# Editing a minibinder against a Leyella lascolaii cupin

The target was a cupin domain-containing protein from Leyella lascolaii, possibly one domain of the full protein. The site consisted mostly of loops, with adjoining strands and a little helix.

Target sequence: MRKADLNSIAPQPTSHGCGMKRVLVSNGDVSSPVTQIAVTSLVKGERTGRHSHPTMDEFFLVRRGSIRITVGEDTEVFGADGFVSVPAGTAHEMEAVTDCEILTIGCAVV

Starting 89-residue minibinder: QADKREVDLKQFSSLSDEVIKVIAKVMKEFAEKKGLSIENDKIVLNEEQFGELFKIVIKEARKELGKKFSKEEERKLRREFANIDQQSQ

In silico complex, binder last:
Amino acid sequence: MRKADLNSIAPQPTSHGCGMKRVLVSNGDVSSPVTQIAVTSLVKGERTGRHSHPTMDEFFLVRRGSIRITVGEDTEVFGADGFVSVPAGTAHEMEAVTDCEILTIGCAVV
Amino acid sequence: QADKREVDLKQFSSLSDEVIKVIAKVMKEFAEKKGLSIENDKIVLNEEQFGELFKIVIKEARKELGKKFSKEEERKLRREFANIDQQSQ
């Protein structure tokens, strides 16, 4: 059984040059295709650049705040409980409309 | 750079020797074709190059190994590439 308390996890930087993440599951913790489960925090106005992941799907559930998410050419603002999935190879970007927290899940396409 | 992917041959140590040899060969040929360097069995790629390398590795492993490249081993290979992909997050 893997268990954790988010409040006890030290945040670490994302690779996007902005935002912090608290990793609940990393690739070494499981034998399934999950690559990471993390809670990502962004401060209002922070942006990821437009990017894609050729080898994995991503899933995002907004925990709090508001975030503008572009997947392909479709842009929408998501508030709490908003959910979007990004298929492997699909370009996407995010911009925090307010301070926000996002549950993020990466999963290998096997 | 923000979109860099670092592919290290050591990351594939859970795969069979035959598959690792295919990866090493494809990495070398890819680097030569793209004018990239391999240092200590490691290559640094942008997002597009990473996707291209991934597709070529899968294709060549299927072609060269046939039945020796099991579905289970392909799943492992795909997972290792995705783990590299995740590190850019």

All structures and binding outcomes here were computed, and none was measured experimentally. Each mutant was built from, and compared with, the best design so far, called the incumbent. Residues belong to the binder unless identified as the target's.

## R5E+F50M+D85A+Q87K

R5, in the first strand, hydrogen-bonded to the backbone of target S52, and F50, in helix 2, rested against target P54 and T55. In helix 3, D85 bonded to target H53 and T55, and Q87's backbone to target S15.

The mutant ranked far lower. K87 kept its backbone bond, but E5 lost its own, M50 lost target T55, and A85 merely touched target H53. Removing these polar links probably contributed.

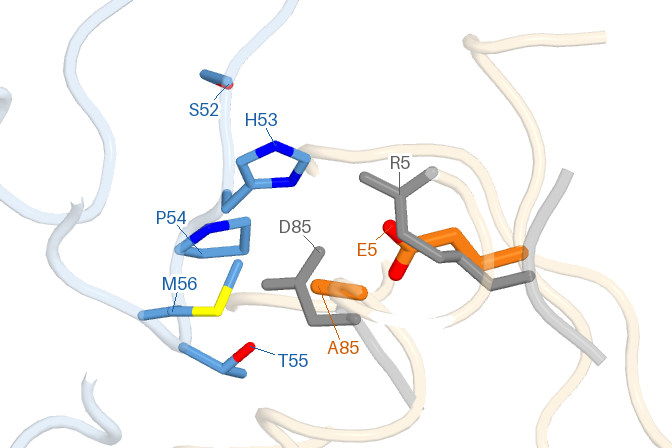
D85A and R5E near target S52–M56, with old side chains gray, new ones orange and target residues blue. Dashes in these pictures mark polar contacts in a single prediction; the text goes by what most predictions agree on, which may be fewer bonds.

## R5M+R79M+A82N+Q86H

R5 bonded to target S52. Along helix 3, R79 bonded to the backbone of target N27, V30 and S32, A82 lay against target T55 and A108, and Q86 bonded to target T35 and Q36.

Predicted binding was much weaker. N82 bonded to target T55, but M5, M79 and H86 made no hydrogen bonds to the target. Methionine cannot replace arginine as a donor to backbone carbonyls, a plausible part of the loss.

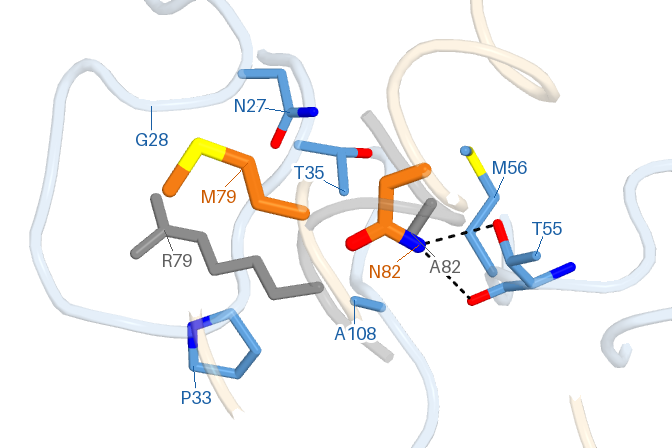
R79M and A82N near target N27, G28, T35 and T55.

## R75L+R79K

R75, in helix 3, touched target V110, while R79 bonded into the target's N27–S32 stretch.

The pair was predicted to improve binding and became the incumbent. L75 met target P33, a suitably nonpolar partner. K79 retained arginine's backbone partners and added target V34, suggesting that its compact ammonium group fitted well among the carbonyls. R78 also gained a bond to target V109's backbone. Neither edit was tested alone.

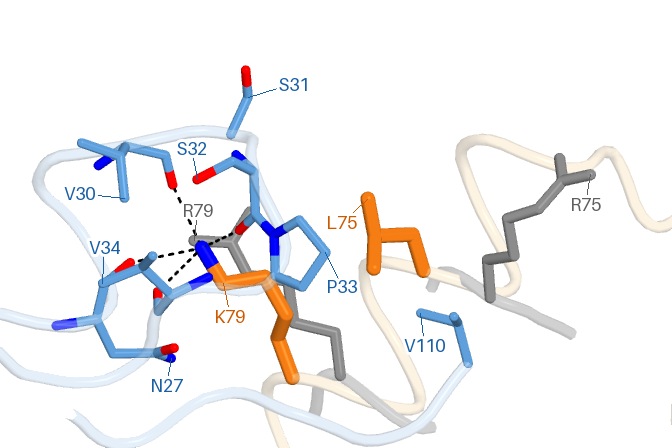
R79K and R75L near target N27, V30–V34 and V110.

## K79G+D85W

K79 held the target backbone at N27, V30, S32 and V34, while D85 engaged target H53 and T55.

This mutant ranked far lower and could not be placed reliably on the target. Glycine lacks a side chain and tryptophan is bulky, so both polar anchors were probably lost.

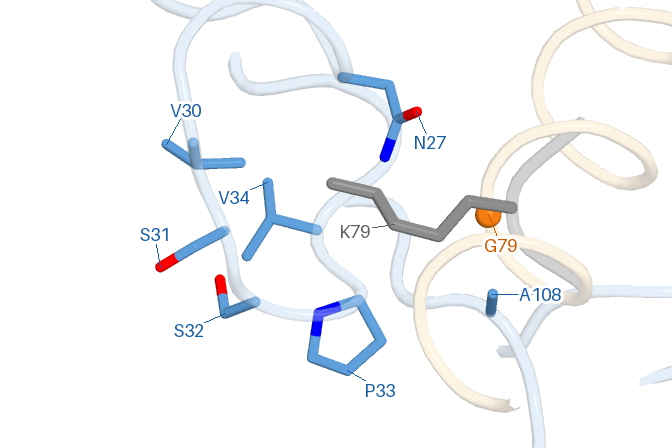
K79G near target N27 and V30–V34.

## F50Y+F81L+N83M+D85S

F50 lay against target P54 and T55. In helix 3, F81 grazed target T55, N83 touched target N27, and D85 bonded to target H53 and T55.

The combination was predicted to be severely damaging, and its binding mode was uncertain. Serine lacks aspartate's charge and reach, but the other edits may also have mattered.

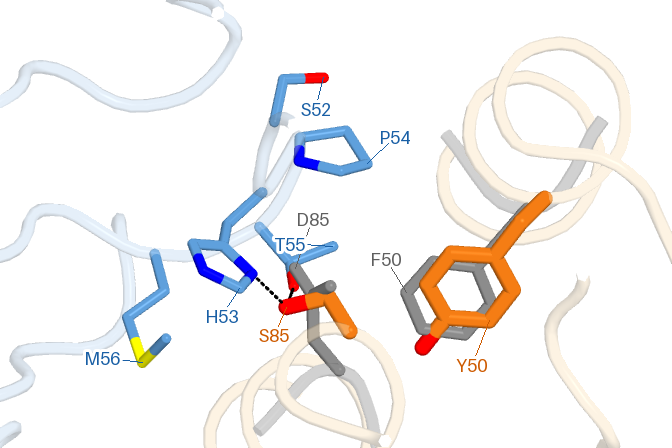
D85S and F50Y near target S52–M56.

## D85Y+S88N

D85 bonded to target H53 and T55, whereas S88, in the terminal loop, only brushed target S15.

Predicted binding was far weaker, with no dependable placement. Given how little S88 touched, the likelier cause was an aromatic ring replacing the small carboxylate.

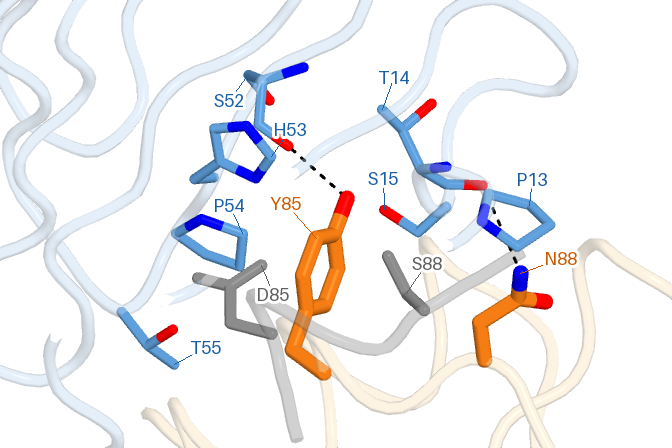
D85Y and S88N near target S15 and S52–T55.

## F50W+K79L+A82V+Q86S

F50 and A82 both touched target T55, K79 held the target's N27–V34 backbone, and Q86 bonded to target T35 while contacting Q36 and M56.

The mutant ranked lower. W50 and V82 kept their predecessors' neighbours, although the backbone bond from position 82 disappeared. L79 made no lasting contact and S86 shifted to target N27, so lost polar reach was a likely cause.

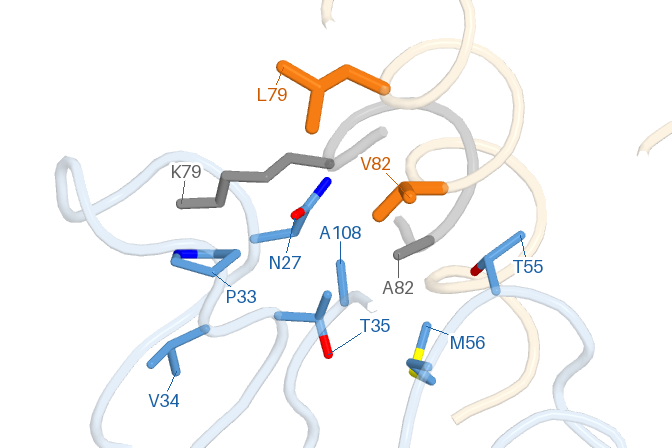
K79L and A82V near target N27, V34, T55 and A108.

## F50A+F81I

F50 covered target P54 and T55, and F81 only skimmed target T55.

These edits were predicted to impair binding greatly. I81 settled against target T55, but A50 lost touch with the target, and D85's side chain lost its bond to target H53. The missing ring may have supported both the interface and the binder's fold.

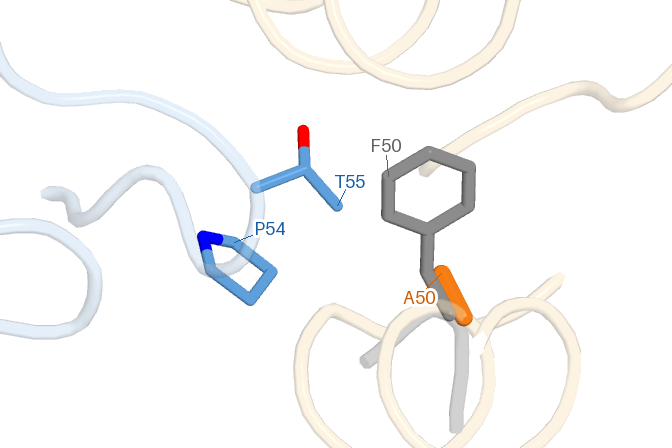
F50A near target P54 and T55.

## R78K+K79R

In helix 3, R78 bonded to target V109's backbone and touched target V110, while K79's partners included target V34.

Predicted binding was weaker. K78 lost the bond to target V109, R79 lost target V34, and L75 left target P33. Both charges were preserved, so side-chain geometry apparently mattered.

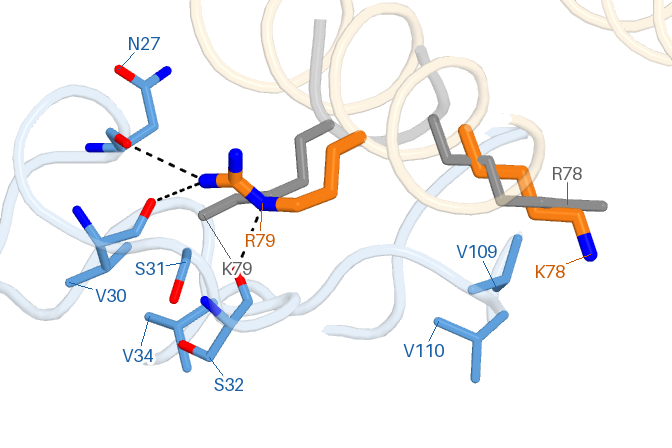
K79R and R78K near target V30–S32, V34, V109 and V110.

## K79Q+E80L+D85L+Q89T

K79 and D85 made their hydrogen bonds on either side of the site. E80, in helix 3, grazed target N27, and the terminal Q89 touched target H16.

The mutant ranked much lower, and its position on the target was unresolved. Neutralizing both K79 and D85 probably outweighed the peripheral edits.

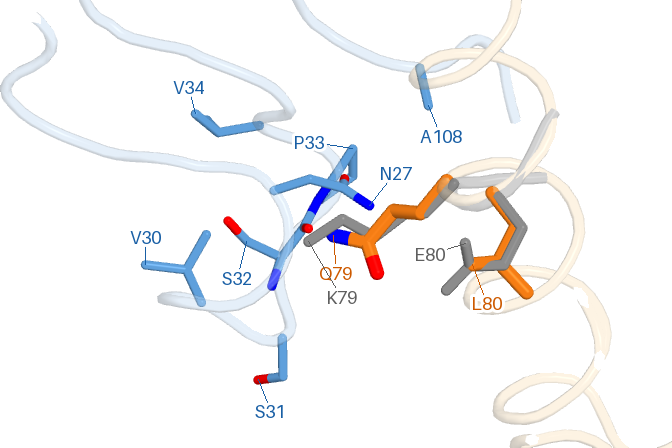
K79Q and E80L, overlaid on the incumbent's pose, near target N27 and V30–V34.

## E47P+F54L

In helix 2, E47 bonded to target S52, and F54 lay against target T55 and V109.

The pair was predicted to be tolerated, with essentially no change, and the incumbent stayed. P47 touched target P54, and L54 retained target T55. E47's hydrogen bonds therefore seemed dispensable.

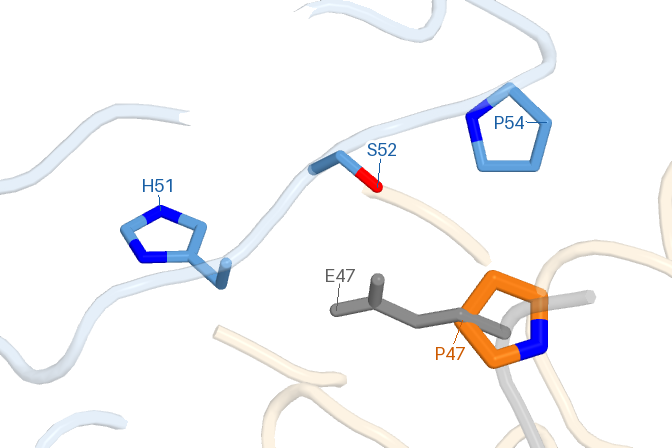
E47P near target H51, S52 and P54.

## Q1S+A31G+E47A+N83E

Q1, at the terminus, and A31, in helix 1, had no persistent target contacts. E47 bonded to target S52, and N83 touched target N27.

This mutant ranked higher and became the incumbent. S1 and G31 stayed clear of the target, A47 only brushed it, and E83 still touched target N27. The backbones of K79 and F81 gained bonds to target N27 and T55, respectively. Helix 3 may have seated better, but no single edit could be credited.

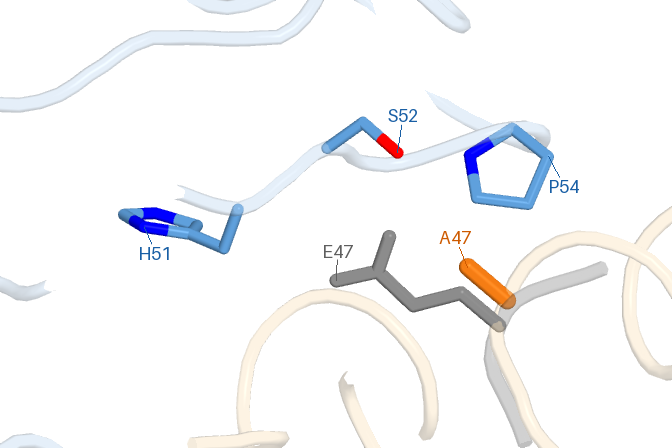
E47A near target H51, S52 and P54.

## S13A+K63R

Neither S13, in a loop, nor K63, in helix 2, regularly touched the target.

Predicted binding was about the same, and the edits were not kept. Both replacements also stayed off the interface, consistent with their lack of effect.

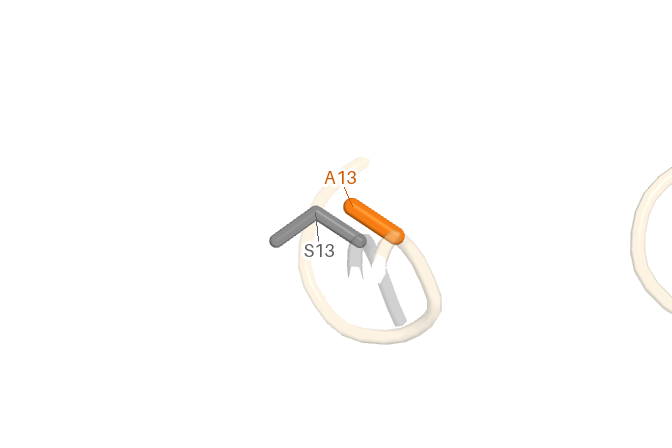
S13A, with no target residue close enough to draw.

## R5L+A47Y+D85Y+Q89T

R5 bonded to target S52, and D85 nestled against target H53, P54 and T55. A47 grazed target S52 and P54, and Q89 grazed target S15, H16 and H51.

The set was predicted to be very damaging and gave no trustworthy complex. As in the earlier D85Y mutant, tyrosine may have crowded the target loop.

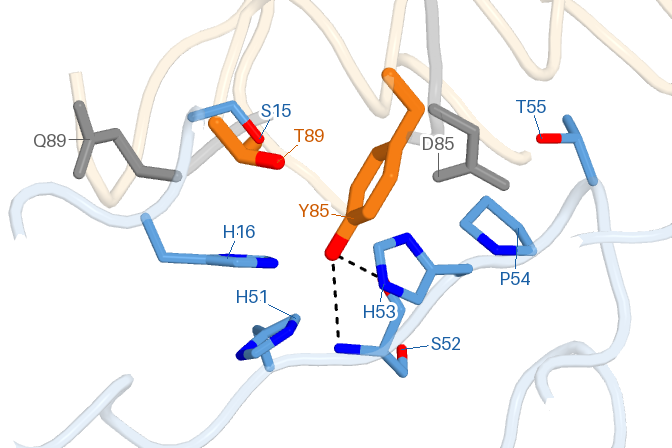
D85Y and Q89T near target S15, H16 and H51–T55.

## D3E+A82S

D3, in the opening loop, had no stable contact. A82 sat against target M56 and A108, its backbone bonded to target T55.

The mutant ranked lower. E3 brushed target H51, while S82 bonded to target T55 but left M56 and A108. F81 also lost target T55. The added hydroxyl may have disturbed a snug nonpolar fit.

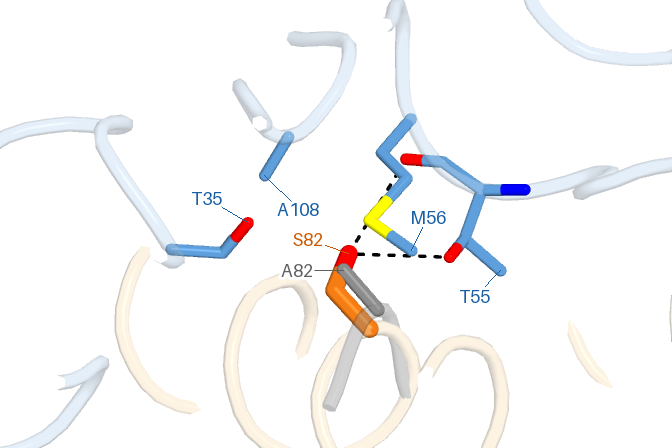
A82S near target T35, T55, M56 and A108.

## L75Q+E83Y+D85N+Q86V

L75 rested on target S32 and P33, and E83 on target N27. D85 bonded to target T55's side chain and backbone, and Q86 to target T35.

Predicted binding was much weaker. Y83 touched target N27 and T35, but Q75 lost contact and V86 lost its bond to target T35. N85 bonded to target H53 and T55 but missed the latter's backbone. These losses plausibly added up.

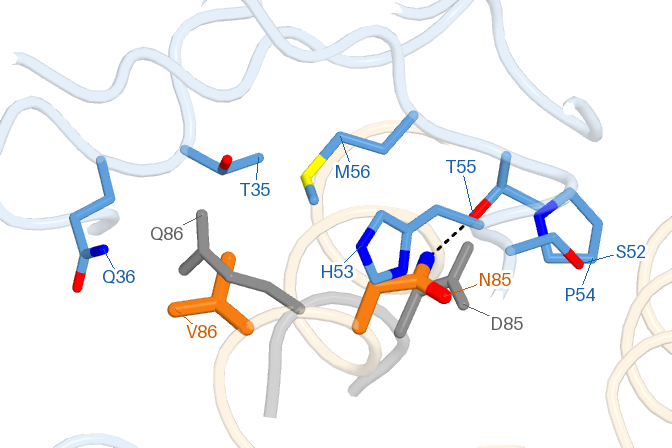
D85N and Q86V near target T35, Q36 and S52–M56.

## The final design

The best design combined R75L+R79K with Q1S+A31G+E47A+N83E. It ranked above the starting design, and its interface was predicted with confidence.

Final sequence: SADKREVDLKQFSSLSDEVIKVIAKVMKEFGEKKGLSIENDKIVLNAEQFGELFKIVIKEARKELGKKFSKEEELKLRKEFAEIDQQSQ

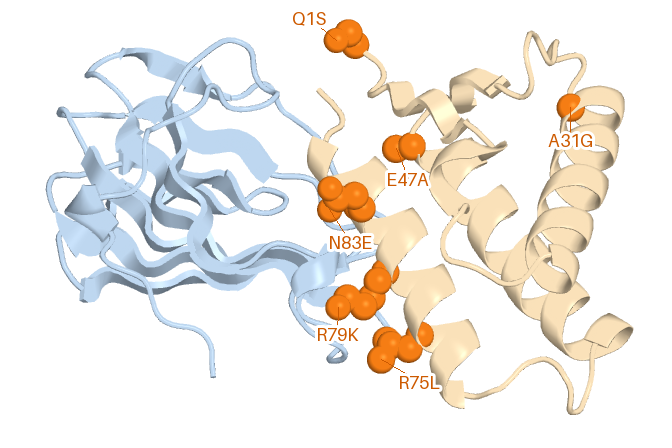
The final complex, with the target pale blue, the binder pale orange and side chains changed from the start as orange spheres.

## What this target wants

The predictions favored an interface carried by helix 3, with lysine at 79 bonding to the target's N27–V34 backbone and aspartate at 85 against target H53–T55. Every mutant that replaced D85 ranked far lower, although each carried other edits too.

Around these anchors, they favored leucine at 75 beside target P33, arginine at 78 for target V109's backbone, alanine at 82 against target M56 and A108, and glutamine at 86 for target T35. Outside helix 3, they favored keeping R5 for target S52 and a large hydrophobic residue at 50, preferably phenylalanine, near target T55. Position 47 did not appear to need a polar side chain.

The predictions argued against removing the charge at 79 or 85, enlarging 82, or shrinking 50 to alanine. Because edits always came in groups, each of these preferences remains an inference.